# Designing a minibinder against formylmethanofuran dehydrogenase subunit C

An arginine stands out on one strand of the target, the only positive charge in a site rich in glycines and nonpolar residues. The target was formylmethanofuran dehydrogenase subunit C from Gammaproteobacteria, possibly just one domain of it, and the binder was a 93-residue miniprotein.

Target sequence: MSALTFSAKHETAQRVDMSPLVCQLLKELSLADIAAIELQNGKRKIRVDELFDISGEDSQDIIINNSYAKLDFIGKELASGRMTVQGEAGAYFGMG

Starting binder: MSVYELEVEIEDKDFKRDISSLYNALQKKRGYKNTGLEMKANGAILVLDDKVVIAKKKKKGKIATIILRTKDKELFKDVIEFFRGKKIKVKIN

Computed backbone of the complex, before any changes:
């Protein structure tokens, strides 16, 4: 099975909360369900398929391509599987 | 060739945060162009152009020992500086 891959199509002006895109939360979801997930982007929501091209199928092997520094909370509460970031990542795991 | 190794002790819950912070600090320090971070619950691999840092986590309750290895001497120094800058004791093996 190929890695479930989220390739950013463009950078956003506001920060994006990536925490819904973690292996255990995407388990058993269809690609259509995943595409429809809404991520917090500043004070608004943005659909996953608006921000990313989605390919692959294995939710236990997630890749974030073209990652940039406003993608926060990548891998938050990752409990199993693996997540790979290609590029920059936000520095925040719930930073205060 | 040599493999440089260090150990740090941190709270287990901080593993992903501290590894992510290390990754961000390393990629900005020396102008690497192709970088990646692979993260698992118990380990990570940081790729910085042709250089690699491998991290393994050994959990012991709320504290974890993180073992970091690389073949690159200058990258190893950068990793040491990162943890010492956070006032985390580094054990060099």
């Amino acid at each position: 099975m190929s890695a479930l891959t989220f390739s950013a199509k463009h950078e956003t002006a506001q920060r994006v909360d990536m925490s819904p895109l973690v292996c255990q939360l995407l388990k058993e979801l269809s690609l259509a369900d995943i595409a429809a997930i809404e991520l917090q982007n500043g004070k608004r929501k943005i659909r996953v398929d608006e921000l990313f091209d989605i390919s692959g199928e294995d939710s236990q092997d997630i890749i974030i391509n073209n990652s940039y520094a406003k993608l926060d909370f990548i891998g938050k509460e990752l409990a199993s599987g693996r997540m790979t970031v290609q590029g920059e990542a936000g520095a925040y795991f719930g930073m205060g | 060739m040599s493999v440089y190794e260090l150990e740090v002790e941190i709270e287990d819950k901080d593993f992903k945060r501290d590894i992510s912070s290390l990754y961000n600090a390393l990629q900005k320090k020396r102008g690497y162009k192709n970088t990646g971070l692979e993260m698992k619950a118990n380990g990570a691999i940081l790729v910085l152009d042709d250089k690699v840092v491998i991290a393994k986590k050994k959990k012991k309750g709320k504290i974890a020992t993180i073992i970091l290895r690389t073949k690159d001497k200058e990258l190893f120094k950068d990793v040491i500086e990162f943890f010492r800058g956070k006032k985390i004791k580094v054990k060099i093996n």

The structures were all predicted, and each verdict on binding was computed from their interfaces rather than measured.

That arginine, R82, began a target strand running to Q86. The binder's second strand lay alongside, with T35, L37 and M39 making backbone hydrogen bonds to target G87, V85 and M83. Binder E38 and K40 rested against R82. From the binder's first helix, K16 touched target E77 and L78, S20 touched F93, and Y23 and Q27 hydrogen-bonded to the backbone of G87.

## Design 1: M39T

M39T was predicted to bind far worse than the starting design. On the binder's second strand, M39 had packed against target L78 while its backbone paired with M83. With threonine, no reliable complex could be modelled. A short, polar side chain probably could not replace methionine's nonpolar reach.

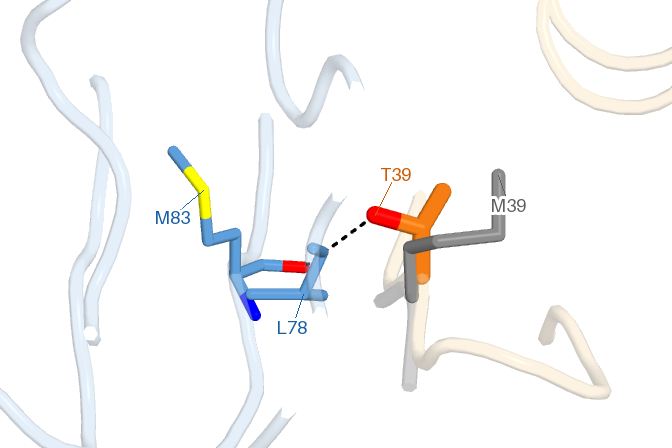
M39T near target L78 and M83, with the old side chain gray, the new one orange and target residues blue. Here and below, any dashes link polar atoms that lie close in one sampled model; some don't hold up in repeat predictions, and the text doesn't count them.

## Design 2: R17W, Q27K and M39Y

Together, R17W, Q27K and M39Y were computed to be highly unfavorable. In the binder's helix, R17 had only grazed target F93 and M95, while Q27 had bonded to the G87 backbone. On the strand, a bulky tyrosine replaced the methionine beside target L78. The binder's placement became uncertain, and no single change could be blamed.

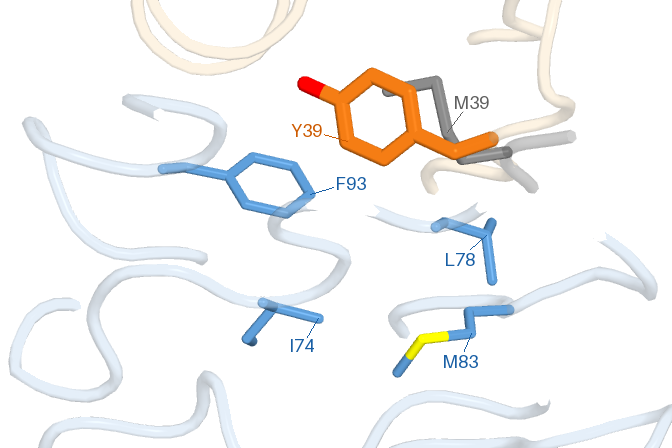
M39Y with target I74, L78, M83 and F93.

## Design 3: A41P

A41P was predicted to be tolerated, with no clear gain. In the loop after the binder's second strand, alanine had brushed target L78 and A79. Proline packed against A79, while binder K16 lost contact with target E77. The loop apparently accommodated the rigid ring, but the starting design remained the best so far.

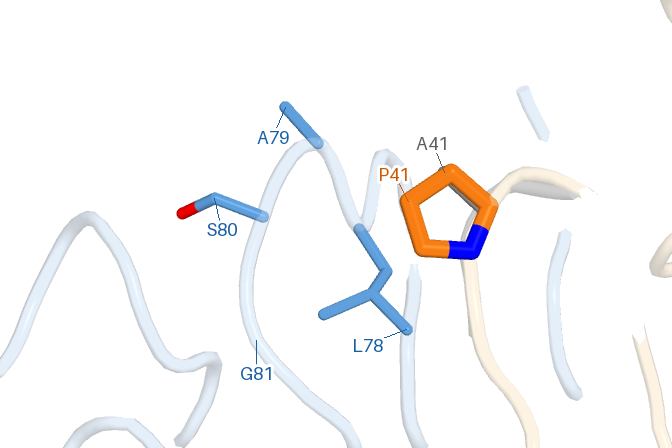
A41P beside target L78, A79, S80 and G81.

## Design 4: K40E

K40E was predicted to be advantageous and was carried forward. The lysine on the binder's strand had placed a positive charge next to target R82. Glutamate kept the packing there and added a salt bridge, so relief of charge repulsion was a likely source of the gain. Binder K16 again lost its contact with target E77.

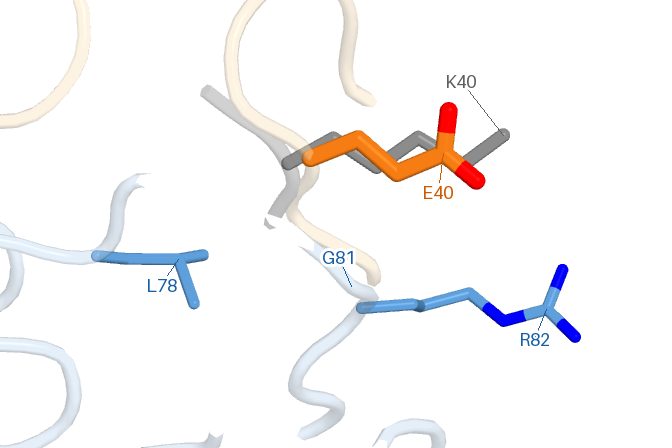
K40E with target L78, G81 and R82.

## Design 5: E40W

E40W scored below the best design so far. Tryptophan still lay against target R82 but could not form glutamate's salt bridge. Aromatic rings often stack well on arginine, yet here that packing apparently failed to offset the lost charge pair, the added bulk, or both.

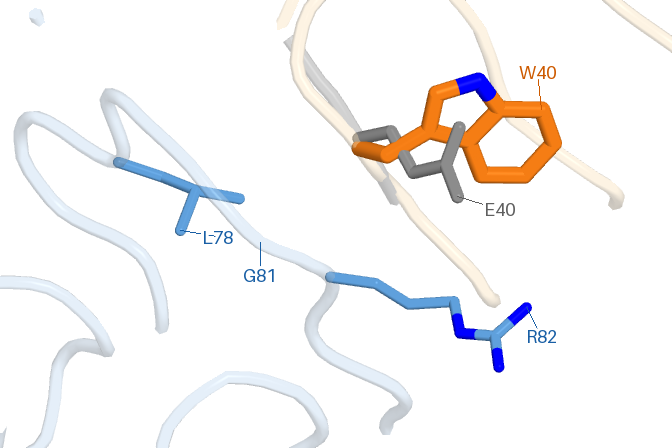
E40W with target L78, G81 and R82.

## Design 6: A41V

With A41V, the design was expected to be a stronger binder, and it became the best so far. Alanine in the binder's loop had made only glancing contact with target A79 and G81, whereas valine packed against A79. Its extra methyl groups may have helped, although proline had reached A79 without a gain, so that contact alone did not explain the result.

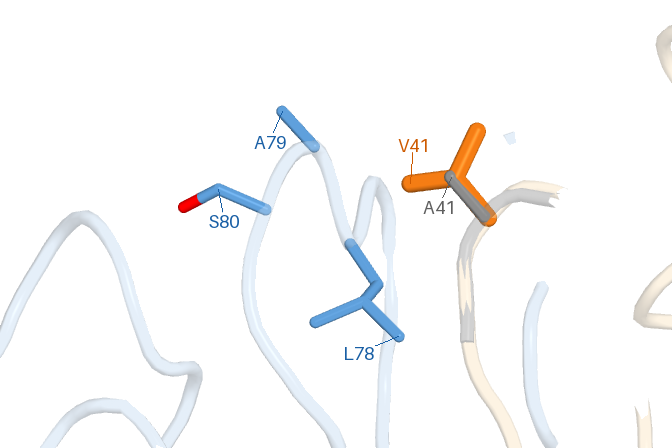
A41V beside target L78, A79 and S80.

## Design 7: E38D

E38D was predicted to be severely damaging. Glutamate on the binder's strand had packed against target R82 and T84 and formed a salt bridge with R82. Aspartate, one carbon shorter, kept both interactions with R82 but no longer reached T84, and binder E40 lost its own salt bridge. Keeping the charge was not enough. Poorer nonpolar packing may have contributed, though the contacts hardly explained so large a drop.

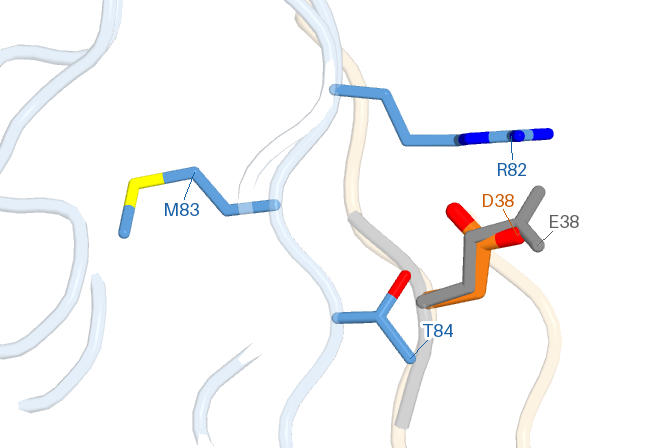
E38D across from target R82, M83 and T84.

## Design 8: E40Q

E40Q was computed to be unfavorable. Glutamine has nearly the shape of glutamate and still packed against target R82, but the salt bridge disappeared. This suggested that the charge was useful on a polar side chain of this shape, without showing that every kind of side chain would need it.

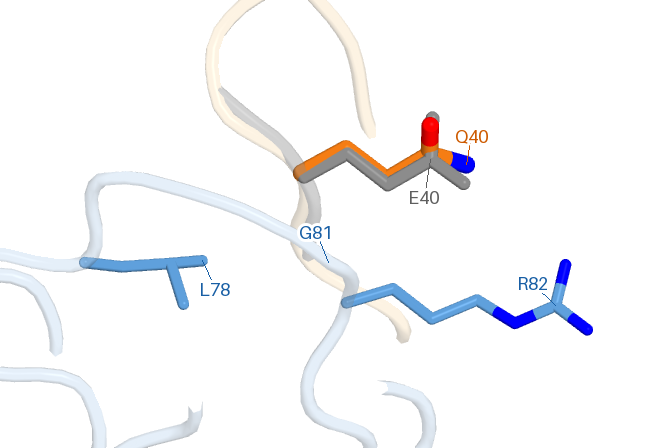
E40Q with target L78, G81 and R82.

## Design 9: Y23E, K28R and M39Y

The combination of Y23E, K28R and M39Y scored far below the best design so far. In the binder's helix, Y23 had hydrogen-bonded to the backbone of target G87, while K28 had no consistent contact. On the strand, M39 had paired with target M83. No dependable binding arrangement emerged. M39Y had now appeared in two poor combinations, which cast suspicion on tyrosine without isolating its effect.

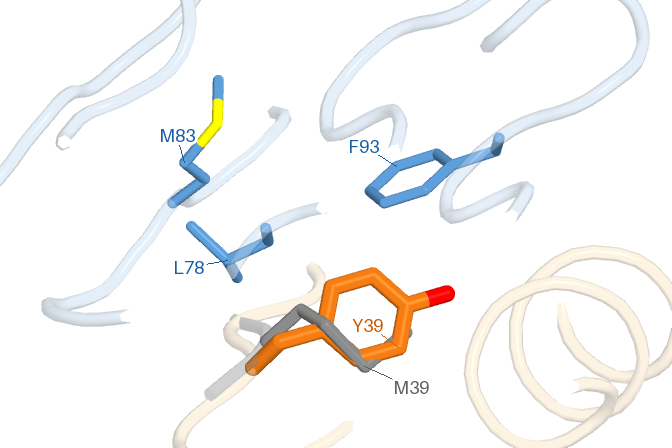
M39Y laid onto the earlier design's pose, with target L78, M83 and F93.

## Design 10: L37K

The L37K design was expected to be a much weaker binder. Leucine on the binder's strand had packed against target F93 and paired through its backbone with V85. With lysine, the prediction gave no trustworthy placement. Lysine can make the same backbone bonds, so the likelier problem was a charge in a nonpolar setting.

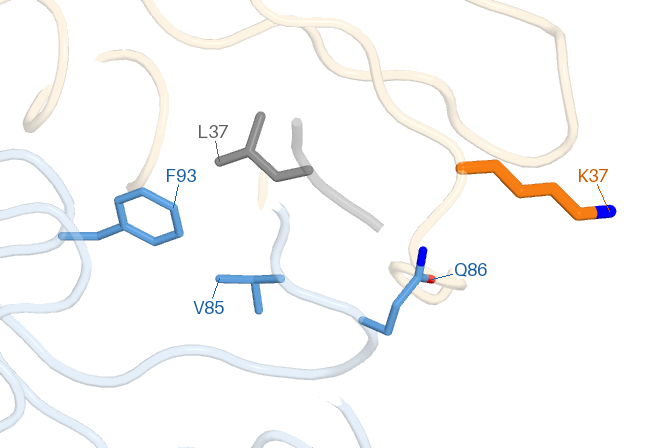
L37K laid onto the earlier design's pose, with target V85, Q86 and F93.

## Design 11: Q27M

Q27M was predicted to bind worse. Glutamine in the binder's helix had packed against target E88 and hydrogen-bonded to the backbone of G87. Methionine preserved only the packing, and binder E38 also lost contact with target T84. Exposed loop backbone benefits from a polar partner, which methionine probably could not supply.

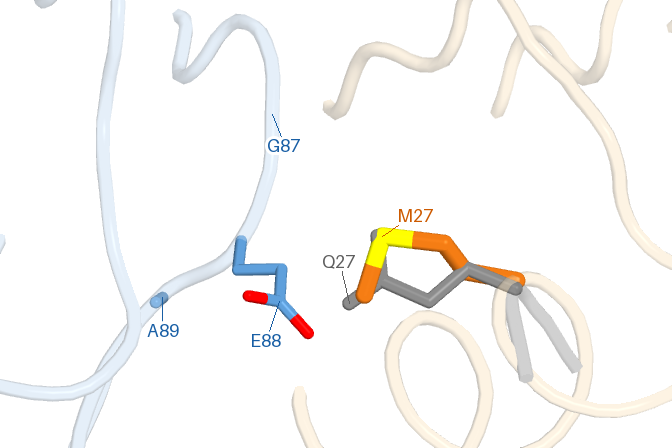
Q27M beside target G87, E88 and A89.

## Design 12: K16I

K16I scored far above the best design so far and took its place. Lysine in the binder's helix had touched target L78 and G94 and bonded to the backbone of G96. Isoleucine packed against G75 and L78 instead.

Further along the helix, R17 gained packing on target Y92, Y23 gained packing on A89, and N24 bonded to the G90 backbone, although E38 on the strand lost T84. A compact nonpolar residue seemed to let the whole helix seat more closely.

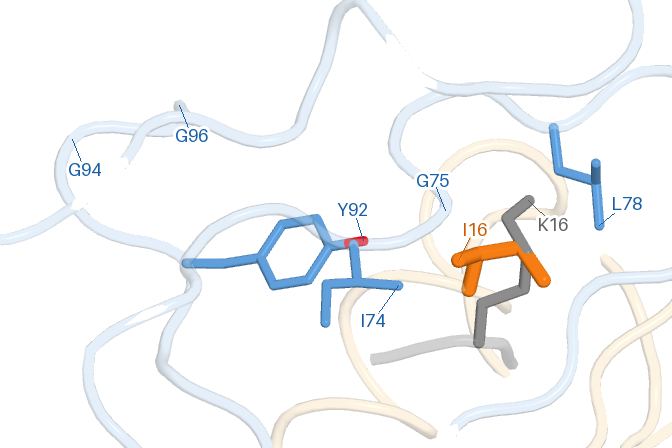
K16I among target I74, G75, L78, Y92, G94 and G96.

## Design 13: V41P

V41P was computed to be about neutral, so valine stayed. Proline in the binder's loop touched target L78 and S80 as well as A79, which valine had already reached. The broader contact brought no predicted benefit. Proline had now scored close to both alanine and valine in different backgrounds, a reason to read differences here cautiously.

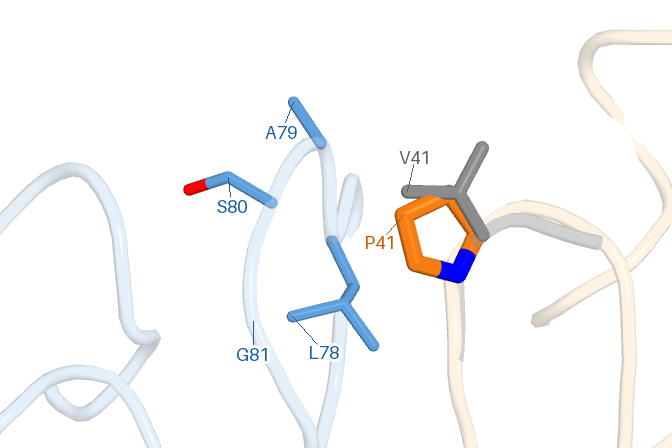
V41P beside target L78, A79, S80 and G81.

## Design 14: G36S, E38I and M39L

G36S, E38I and M39L were together computed to be favorable, and all were kept. Each lay on the binder's second strand. Serine skimmed target V85, as glycine had, and also Q86. Isoleucine packed against R82 and T84, where glutamate had by then touched only R82. Leucine kept the backbone bond to M83 but gave up methionine's contact with I74.

Elsewhere, binder V41 gained target L78 and S80, I16 traded L78 for Y92, and Q27 lost a bond to the A89 backbone. Isoleucine's preference for strands may have helped, but the credit could not be divided among the changes.

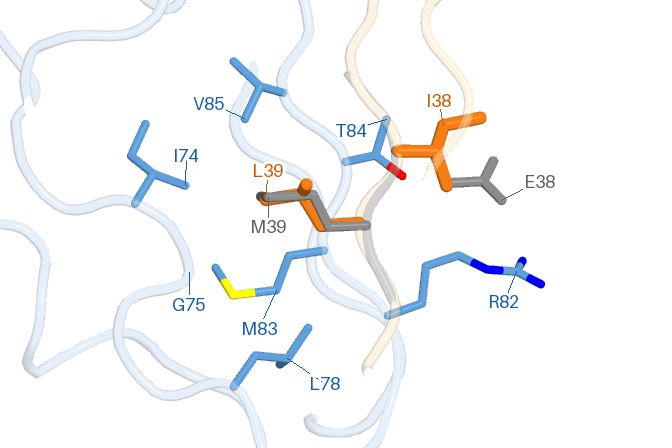
M39L and E38I with target I74, G75, L78, R82, M83, T84 and V85.

## Design 15: K13L

K13L was predicted to be tolerated but offered no advantage, and it was not kept. Neither lysine nor leucine at this position in the binder's helix made lasting contact with the target. The new nonpolar surface apparently had nothing to pack against.

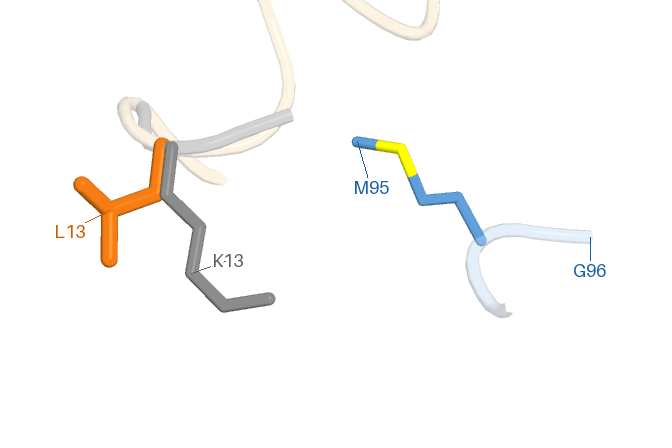
K13L with target M95 and G96.

## Design 16: E40M

E40M scored about level with the best design so far, and glutamate was retained. Methionine lost the salt bridge and only grazed target L78, G81 and R82, while binder I38 also lost its packing on R82. The contacts did not explain why methionine was tolerated when glutamine and tryptophan were not, though the neighboring residues had changed since. In this background, the salt bridge appeared dispensable.

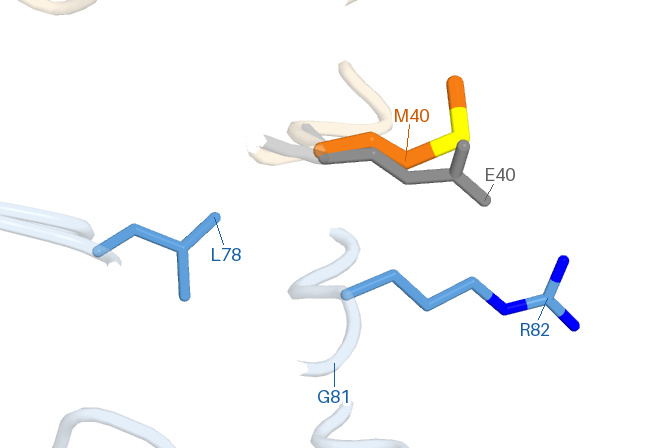
E40M with target L78, G81 and R82.

## Design 17: S20G

S20G left predicted binding essentially unchanged and was not carried forward. Serine in the binder's helix had packed against target Y92 and hydrogen-bonded to it, whereas glycine merely brushed F93. Binder I16 shifted from G75 and Y92 to L78 and G94, R17 lost Y92, and L37 gained F93. The new contacts may have compensated for those lost.

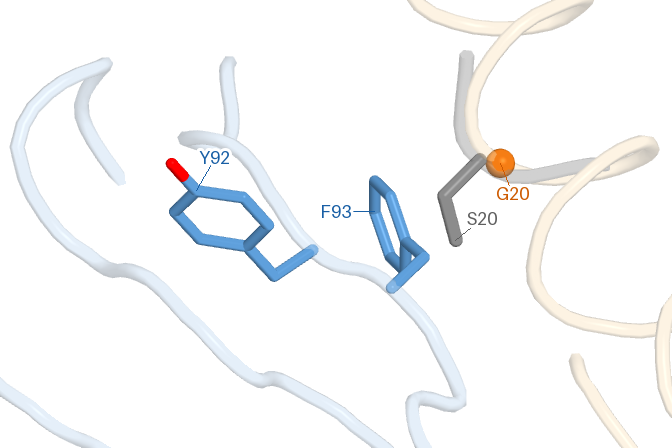
S20G near target Y92 and F93.

## The resulting binder

The best design overall was design 14, carrying K16I, G36S, E38I, M39L, K40E and A41V. It was predicted to bind far better than the start, with a confidently modelled interface.

Final binder: MSVYELEVEIEDKDFIRDISSLYNALQKKRGYKNTSLILEVNGAILVLDDKVVIAKKKKKGKIATIILRTKDKELFKDVIEFFRGKKIKVKIN

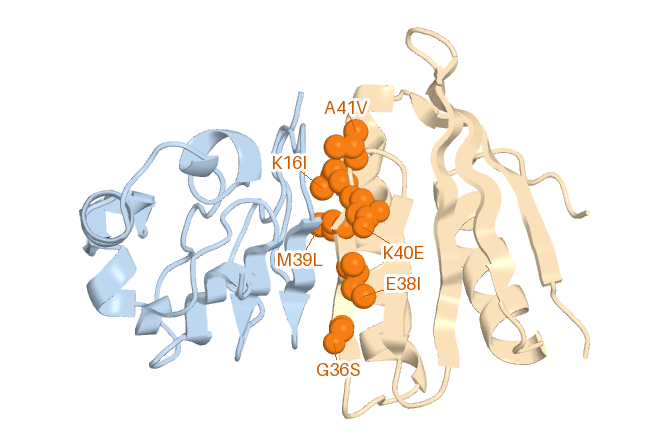
The whole final complex, with the target pale blue, the binder pale orange and the side chains that differ from the start as orange spheres.

## What this target wants from a binder

The predictions favored a binder strand paired with the target's, with positions 35, 37 and 39 bonding to the backbones of G87, V85 and M83. Along it they favored leucine at 37 and methionine or leucine at 39. Position 38, facing target R82 and T84, accepted glutamate or, as part of a combined change, isoleucine. At 40, glutamate was preferred beside R82, with methionine comparable in the final background. Valine suited loop position 41, and proline was tolerated.

In the binder's helix, the largest predicted gain came from nonpolar isoleucine at 16, near target G75, L78 and Y92. Y23, N24 and Q27 supplied hydrogen bonds to the backbone of the target's G87–G90 loop, with glutamine favored over methionine at 27. Positions 13 and 20 each tolerated the one change tried.

The predictions argued most strongly against lysine at 37, aspartate at 38 and threonine at 39. They also disfavored lysine at 16 and lysine, glutamine or tryptophan at 40. Tyrosine at 39 remained suspect, although it was never tested alone.